The starting design is a 121-residue nanobody set against a TetR/AcrR family transcriptional regulator from Rhizobium.

Target sequence: MTEQSPKYVSTDTRRREIAAAVRALIVEKGIDGLRTRDVAARVGINIATLHYHVPSKEALLGLVMDTLQEEFIEQGQRVNQIALDPLGRLKLEIAEYKSLLVHKPDLLPLIEEIGKRARLDPLLEPKVRAMRINWHRRFVTILEEGRAAGQFRSTLDPEAGAHIVIGALVSFQYKPRHLLSLFDSVAEELIRSFTAAPI

Starting nanobody: QVQLVESGGGSVQAGGSLRLSCAASGYTSDDGYMAWFRQAPGKGDERVAVINIGDGSTNYADSVKGRFTISQDNAKNTVYLQMNSLKPEDTALYYCASLFWIKKFTYEENWGQGTQVTVSS

Co-folded model of the target and the binder:
């Protein structure tokens, strides 16, 4: 449907606006500095309207996790529609993580900070766990399909392989910046280990 | 930056043929994918055909197998979609997409604006 003159903000559009404001404020002030009134001001709504829809700081963090998950799913679907072979999809998943490290340096620390708060929070913990499980499952699926298609070795264990890929990728969050130059060679070693003939 | 421009759309009677072109400009990579998608009124996007630019391998949606052929020129900067035995249900906006590897683990994704195909019964 074409929007020639904006008159009404859909619930989904409002959710994404609120989530974007919360993300920006966390980058600026940290989670402890996040205040609902600042979110309302950034979005351009009154604080009562915000509280009605998102009644707590934890609910705001949950909305951030929900919208990030939606964004990651949508991006993966678009890219996977172009490159359908499993090896191509594995390379794309690795490239997407590299892009976050290089081009969105605030995002991975943001997710980590929310994850720390989620450990004992019944609203946040399931959302953080779901994001981790979904990311893991994407690699398991790629590795299973690549093994079935003959692109990866027949002896590959997709569950273990997914843990190995994720562990290697996540390790780059904690490396000194100059070691990011190792990313491509590490990723190539991972791919070689999945395609190499059994010993 | 890569820009994709589609051409060759138009109106045709059922059973007819059309050939779509997608010209990519500004890229130097010969590694990656180019694909044709279509969006019929009120429906989601469907990937119709894809070609691996590097090795020339192709894949087609079941709905078009045997009727449509994707190909590329020798310079690998233009892909074609030959559409034969067209049916009214092939009526859609057809657009191309590319995914080119710029460096290892760095890619560029591009989408064209599309060209309309209308098949009358």
């Amino acid at each position: 449907m074409t929007e020639q003159s904006p008159k009404y903000v859909s619930t989904d559009t409002r959710r994404r606006e609120i989530a974007a404001a919360v993300r920006a404020l966390i980058v600026e002030k940290g989670i402890d500095g996040l205040r609902t009134r600042d979110v309302a001001a950034r979005v351009g709504i009154n604080i009562a309207t915000l509280h009605y829809h998102v009644p707590s700081k934890e609910a705001l963090l949950g909305l951030v996790m929900d919208t990030l998950q939606e964004e990651f799913i949508e991006q993966g679907q678009r890219v996977n529609q172009i490159a359908l072979d499993p090896l191509g999809r594995l390379k794309l998943e690795i490239a997407e993580y590299k892009s976050l490290l290089v081009h969105k340096p605030d995002l991975l620390p943001l997710i980590e900070e929310i994850g720390k708060r989620a450990r004992l929070d019944p609203l946040l913990e399931p959302k953080v766990r779901a994001m981790r499980i979904n990311w893991h499952r994407r690699f398991v699926t790629i590795l299973e399909e690549g093994r079935a298609a003959g692109q990866f070795r027949s002896t590959l264990d997709p569950e273990a392989g997914a843990h190995i890929v994720i562990g290697a990728l996540v390790s780059f969050q904690y490396k000194p910046r100059h070691l990011l130059s190792l990313f491509d060679s590490v990723a190539e070693e991972l791919i070689r280990s999945f395609t190499a003939a059994p010993i | 930056q890569v820009q994709l421009v589609e051409s060759g759309g138009g109106s045709v009677q059922a059973g007819g043929s059309l050939r779509l072109s997608c010209a990519a400009s500004g890229y130097t990579s010969d590694d990656g994918y180019m694909a044709w998608f279509r969006q019929a009124p009120g429906k989601g996007d469907e990937r119709v055909a894809v070609i691996n630019i590097g090795d020339g391998s192709t894949n087609y949606a079941d709905s078009v197998k045997g009727r449509f052929t994707i190909s590329q020129d020798n310079a690998k900067n233009t892909v074609y979609l030959q559409m034969n035995s067209l049916k009214p249900e092939d009526t859609a906006l057809y657009y191309c997409a590319s995914l080119f590897w710029i460096k290892k683990f760095t890619y560029e994704e591009n989408w064209g604006q599309g060209t309309q195909v209308t098949v009358s019964s």

Residues are numbered sequentially along each chain, without an antibody numbering scheme. All structures and binding effects come from computed models, and none is measured.

The nanobody lays CDR3 across a helical face of the target. Its L99, W101, F105 and Y107 meet a largely nonpolar patch around target L92 and A95, while its K104, T106 and E109 make polar contacts with target E188, K98 and R78, respectively. Y33 of CDR1 reaches the target's A83–D85 loop, and framework F37 and W111 rest against target Q81/I82 and R78. Each variant is compared with its parent, the best design up to that point. Mutations always refer to the nanobody.

## Variant 1: Y33I and Y107Q

The predicted affinity of the Y33I/Y107Q variant comes out far behind the parent's. In the parent, Y33 hydrogen-bonds to target D85, and Y107 covers target V79, L92 and A95 while bonding to Q75 and E96. The variant cannot be placed reliably on the target, so its contacts are unknown. Losing two rings and their hydroxyls may be too much, but the effects cannot be separated.

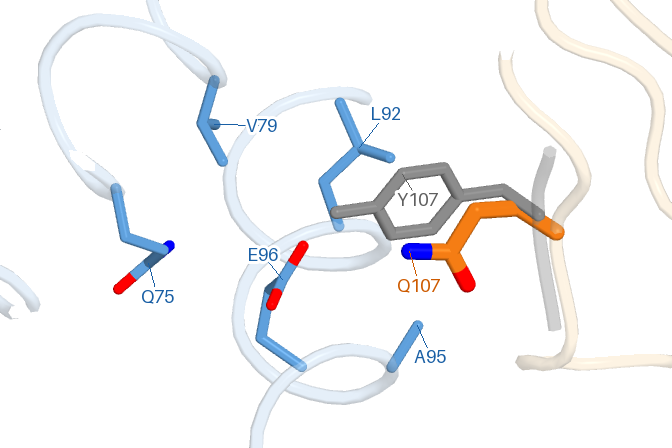
Y107Q is shown with target Q75, V79, L92, A95 and E96, with the old side chain in gray, the new one in orange and target residues in blue. The close-ups each come from a single predicted structure, whose polar contacts are dashed; the text counts only contacts that most of the models share.

## Variant 2: T106E

The T106E variant's modelled affinity probably stays level with the parent's. In CDR3, the threonine's hydrogen bond to target K98 becomes a salt bridge, while nanobody K104 loses contact with target D184. The ion pair may only repay the cost of stripping water from its charges. The mutation is not kept.

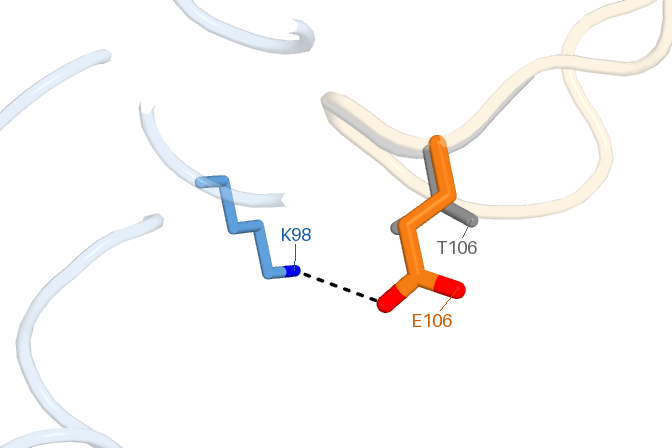
T106E is shown beside target K98.

## Variant 3: D55N and W101F

The binder is changed by D55N and W101F, and binding is predicted to improve. Position 55 in CDR2 has no lasting target contact with either residue. F101 keeps the tryptophan's contacts with target K91 and L92 but gives up A95. Nanobody D31 gains a salt bridge to target K91, although K104 loses its backbone hydrogen bond to target K98. The smaller ring may leave room for the new ion pair, but neither mutation is tested alone. Both enter the parent.

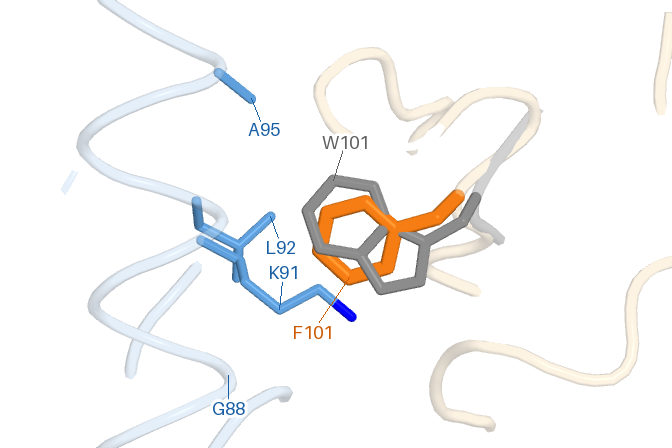
W101F is shown with target G88, K91, L92 and A95.

## Variant 4: V50T and Y107K

For V50T with Y107K, the calculation suggests no real difference in affinity. In CDR2, T50 trades contact with target L84 for a hydrogen bond to the backbone of target I82. K107 loses the tyrosine's contacts with target Q75 and A95, but still lies along L92 and forms a salt bridge with E96. Nanobody N52 also gains a hydrogen bond to target D85. The new polar links may offset the lost packing. The parent is retained.

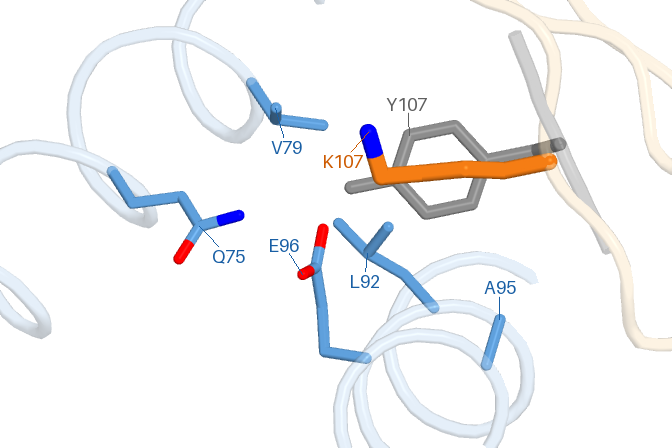
Y107K is shown with target Q75, V79, L92, A95 and E96.

## Variant 5: T106V

T106V is predicted to be favorable for binding. Valine resembles threonine in shape but has a methyl in place of the hydroxyl, so it rests against target K98 instead of hydrogen-bonding to it. Nanobody K104 regains its backbone bond to that lysine. Since glutamate brought no gain here, nonpolar contact with the lysine's carbon chain seems more useful than pairing with its charge. V106 is carried forward.

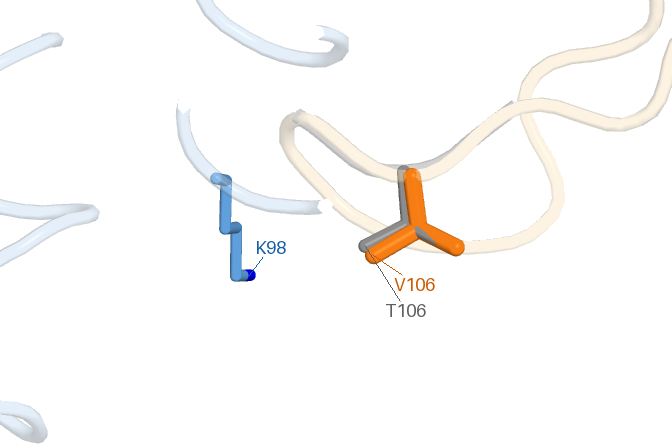
T106V is shown beside target K98.

## Variant 6: F105H and Y107F

Set against the parent, the F105H/Y107F variant comes out far behind in computed affinity. F105 sits among target K91, I94, A95, D184, A187, E188 and I191. Histidine keeps D184 and A187 and hydrogen-bonds to E188, but loses the rest. F107 still covers target L92 and A95, yet lacks the hydroxyl that bonded to Q75 and E96. Either loss could account for the drop, and both mutations are discarded.

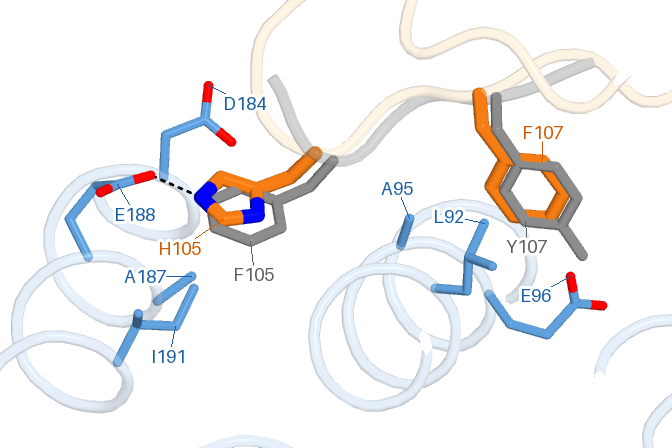
F105H and Y107F are shown with target L92, A95, E96, D184, A187, E188 and I191.

## Variant 7: S57K

With S57K, predicted affinity probably remains at the parent's level. Neither serine nor lysine at this CDR2 position touches the target consistently, so the added charge apparently finds no partner. The parent is unchanged.

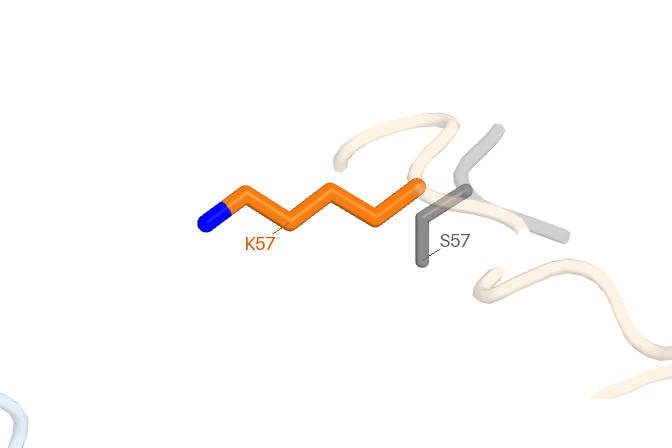
S57K is shown, with no target residue near enough to be drawn.

## Variant 8: Y33H and N52D

Y33H and N52D are introduced together, and a large impairment of binding is predicted. H33 touches target A83 and L84 but loses the tyrosine's contact with I82 and its hydrogen bond to D85. In CDR2, N52 only grazed target D85, whereas D52 places a negative charge beside that carboxylate. Repulsion is a plausible cause, though its share is not isolated. Neither mutation is kept.

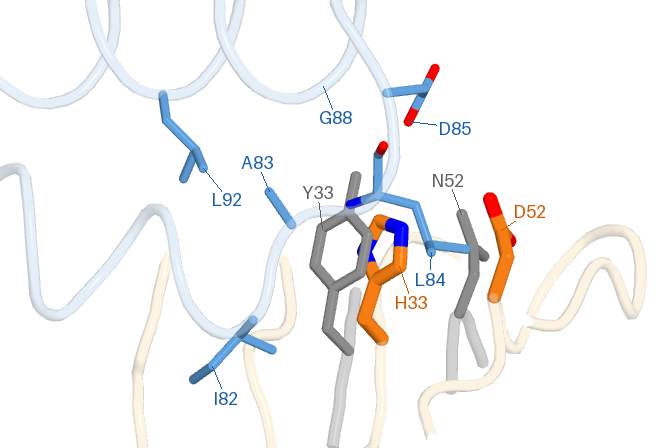
Y33H and N52D are shown with target I82, A83, L84, D85, G88 and L92.

## Variant 9: F101H

The models indicate that F101H probably costs a great deal of affinity. Phenylalanine lies against target K91 and L92, whereas histidine makes no persistent contact. The salt bridge from nanobody D31 to target K91 also disappears. Tryptophan and phenylalanine both engage this spot, which suggests that it needs a hydrophobic ring and that imidazole is too polar. F101 stays.

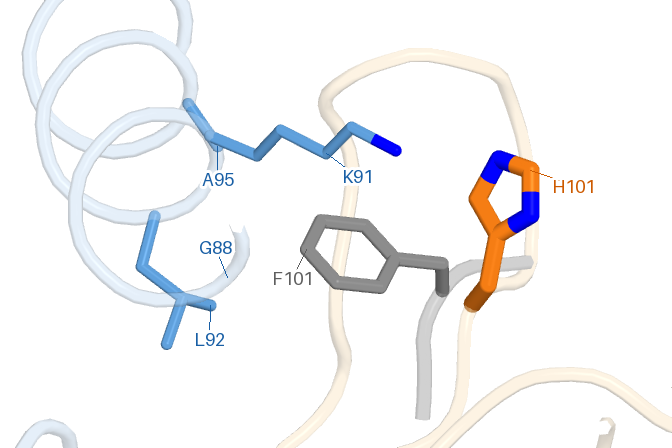
F101H is shown with target G88, K91, L92 and A95.

## Variant 10: Y107V

Y107V is predicted to be unfavorable for binding. Valine keeps contact with target L92 but loses A95 and the hydrogen bonds to Q75 and E96. The backbone bond from nanobody K104 to target K98 also goes. Given that lysine was tolerated alongside V50T, the position may need enough length to cross L92 and offer a polar group to E96. Y107 is retained.

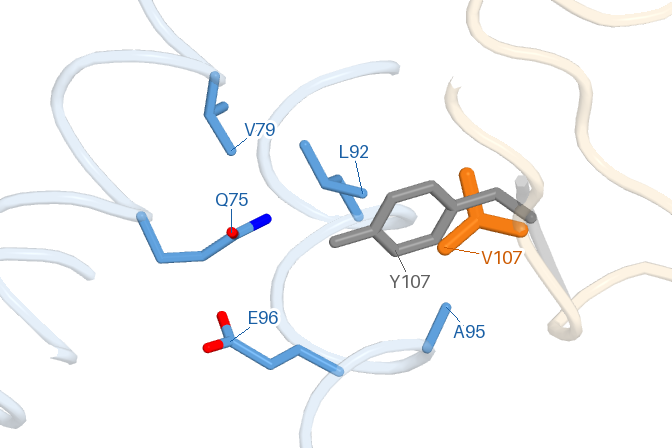
Y107V is shown with target Q75, V79, L92, A95 and E96.

## Variant 11: E109T

The modelled affinity of the E109T variant comes out even with the parent's. This CDR3 position gives up its salt bridge to target R78 and touches target I82 instead, while neighboring contacts around I82 are reshuffled. The salt bridge therefore appears to contribute little, or to be readily replaced. The mutation is not adopted.

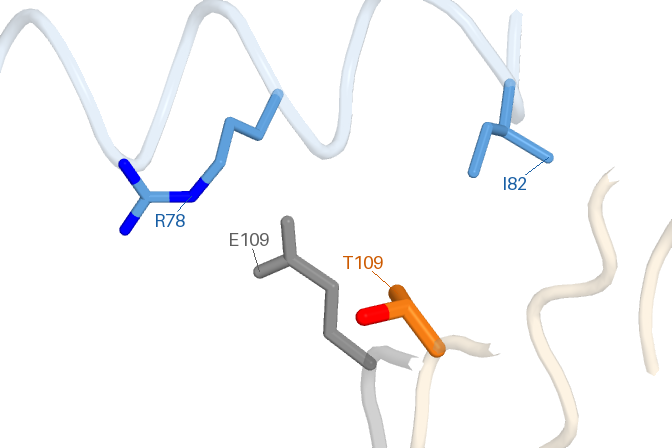
E109T is shown with target R78 and I82.

## Variant 12: D30S and E109L

The predicted affinity of the D30S/E109L variant probably rises above the parent's. Position 30 in CDR1 has no stable target contact before or after. L109 loses the salt bridge to target R78 and only brushes I82. Nanobody L99 gains contact with target L92, while W111 leaves target I82. These contacts do not clearly explain the gain, and neither mutation can be credited alone. Both pass into the parent.

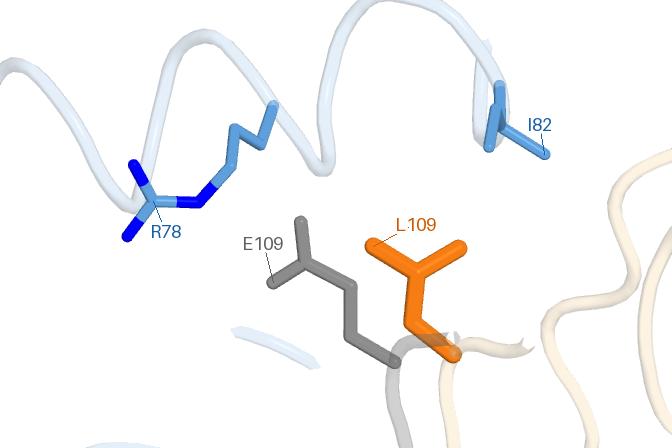
E109L is shown with target R78 and I82.

## Variant 13: K104N and Y107S

The binder receives K104N and Y107S, and the expected result is much weaker binding. N104 preserves the backbone hydrogen bond to target K98 but loses the lysine's contact with D184 and its salt bridge to E188. S107 makes only glancing contact with target L92 and A95 and no longer bonds to Q75 or E96. Nanobody F105 and V106 lose contacts too, suggesting that the two shorter side chains loosen CDR3. The variant is discarded.

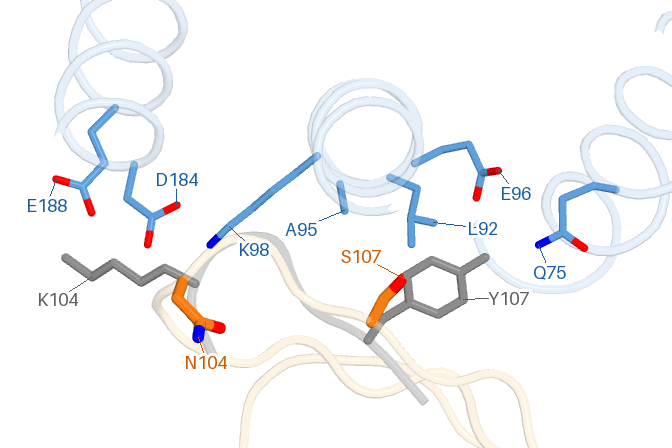
Y107S and K104N are shown with target Q75, L92, A95, E96, K98, D184 and E188.

## Variant 14: F101R and Y107R

For F101R with Y107R, the prediction points to a large loss of affinity. Both parental rings lie against target L92, and once they are replaced, the models settle on no dependable binding mode. Two charged groups plausibly suit this nonpolar patch poorly, especially with R101 replacing a residue that touches target K91, but there are no contacts to confirm this. The parent stands.

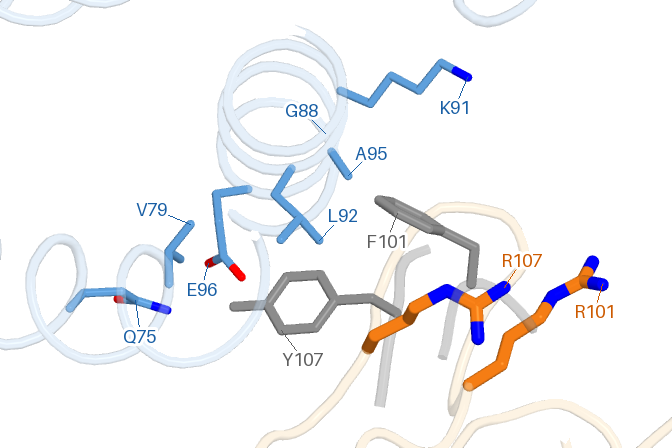
Y107R and F101R are shown with target Q75, V79, G88, K91, L92, A95 and E96.

## Variant 15: Y33N

Y33N is predicted to be neutral for binding. The tyrosine's packing and its hydrogen bond to target D85 give way to hydrogen bonds with the backbone of target I82 and A83, plus contact with L84. Nanobody A35, F37 and V50 lose target I82, while L99 and L109 gain contacts nearby. The loop apparently accepts a small amide that can bond to its backbone, but with no gain, Y33 is kept.

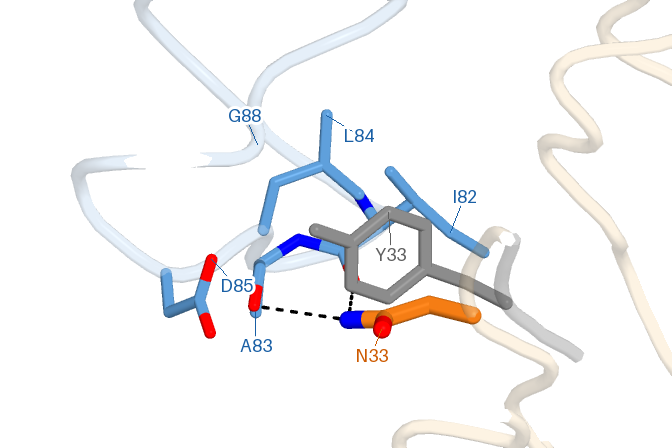
Y33N is shown with target I82, A83, L84, D85 and G88.

## Variant 16: Y33M and L99F

The Y33M/L99F variant falls far behind the parent in predicted affinity. M33 touches target I82 and L84 but makes no hydrogen bond to the loop. F99 keeps the leucine's contacts with target V79, I82 and L92 and adds L84, while nanobody A35 and V50 lose their contacts there. The missing hydrogen bond, crowding by the larger ring, or both may be responsible. Neither mutation is kept.

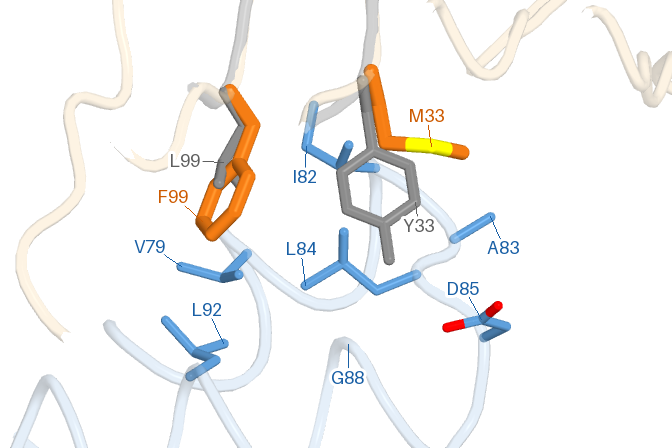
L99F and Y33M are shown with target V79, I82, A83, L84, D85, G88 and L92.

## Variant 17: K104L and F105L

With K104L and F105L, computed affinity probably sinks far below the parent's. L104 touches target E188 and I191 but loses the salt bridge to E188 and the backbone bond to K98. L105 gains target F183 but no longer reaches K91, E188 or I191, and nanobody Y107 loses its bond to target Q75. Hydrophobicity alone seems not to replace the charge and the ring together. The parent is retained.

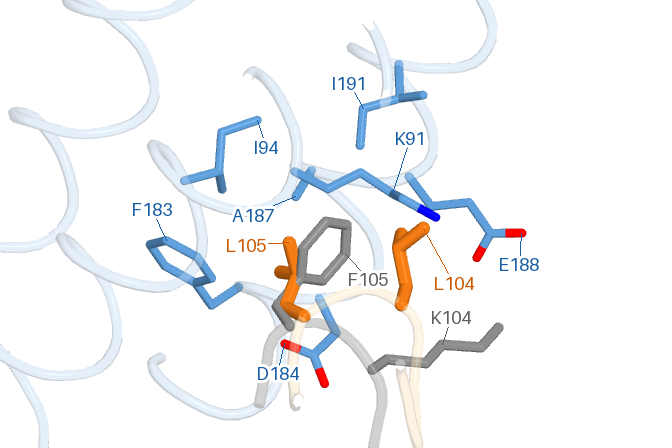
F105L and K104L are shown with target K91, I94, F183, D184, A187, E188 and I191.

## Final design and target preferences

The best design overall is variant 12, which carries D30S, D55N, W101F, T106V and E109L. It is predicted to bind far better than the starting nanobody, and its interface is modelled with confidence.

Final nanobody: QVQLVESGGGSVQAGGSLRLSCAASGYTSSDGYMAWFRQAPGKGDERVAVINIGNGSTNYADSVKGRFTISQDNAKNTVYLQMNSLKPEDTALYYCASLFFIKKFVYELNWGQGTQVTVSS

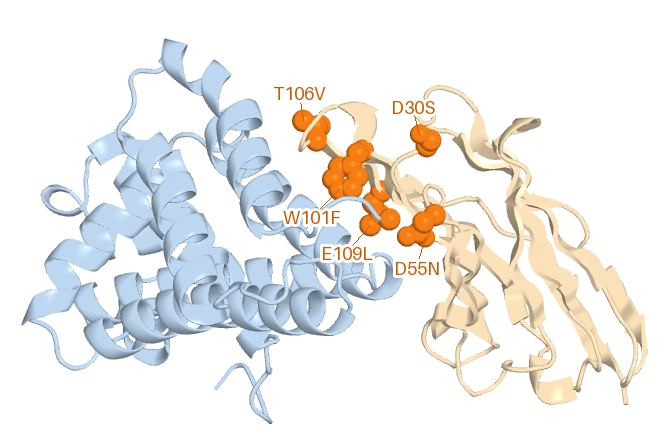
The final complex is shown with the target in pale blue, the nanobody in pale orange and the side chains that differ from the start as orange spheres.

The predictions favor a CDR3 that covers the target's nonpolar helical surface and bonds to its polar rim. Nanobody position 101 suits a hydrophobic ring against target K91 and L92, and position 106 suits valine against target K98. Position 107 favors tyrosine, which crosses target L92 and A95 to reach Q75 and E96. Nanobody L99 near target I82, K104 paired with target E188, and F105 between target I94 and I191 are best preserved, although each was changed only alongside another mutation.

At the target loop, the models favor a hydrogen-bonding tyrosine or asparagine at nanobody position 33. Nanobody D31 supplies a salt bridge to target K91, whereas the one from position 109 to target R78 appears dispensable. The predictions argue against histidine at 101 and a short side chain at 107 and, less directly, against arginines over target L92, a polar ring at 105 or an acidic group beside target D85.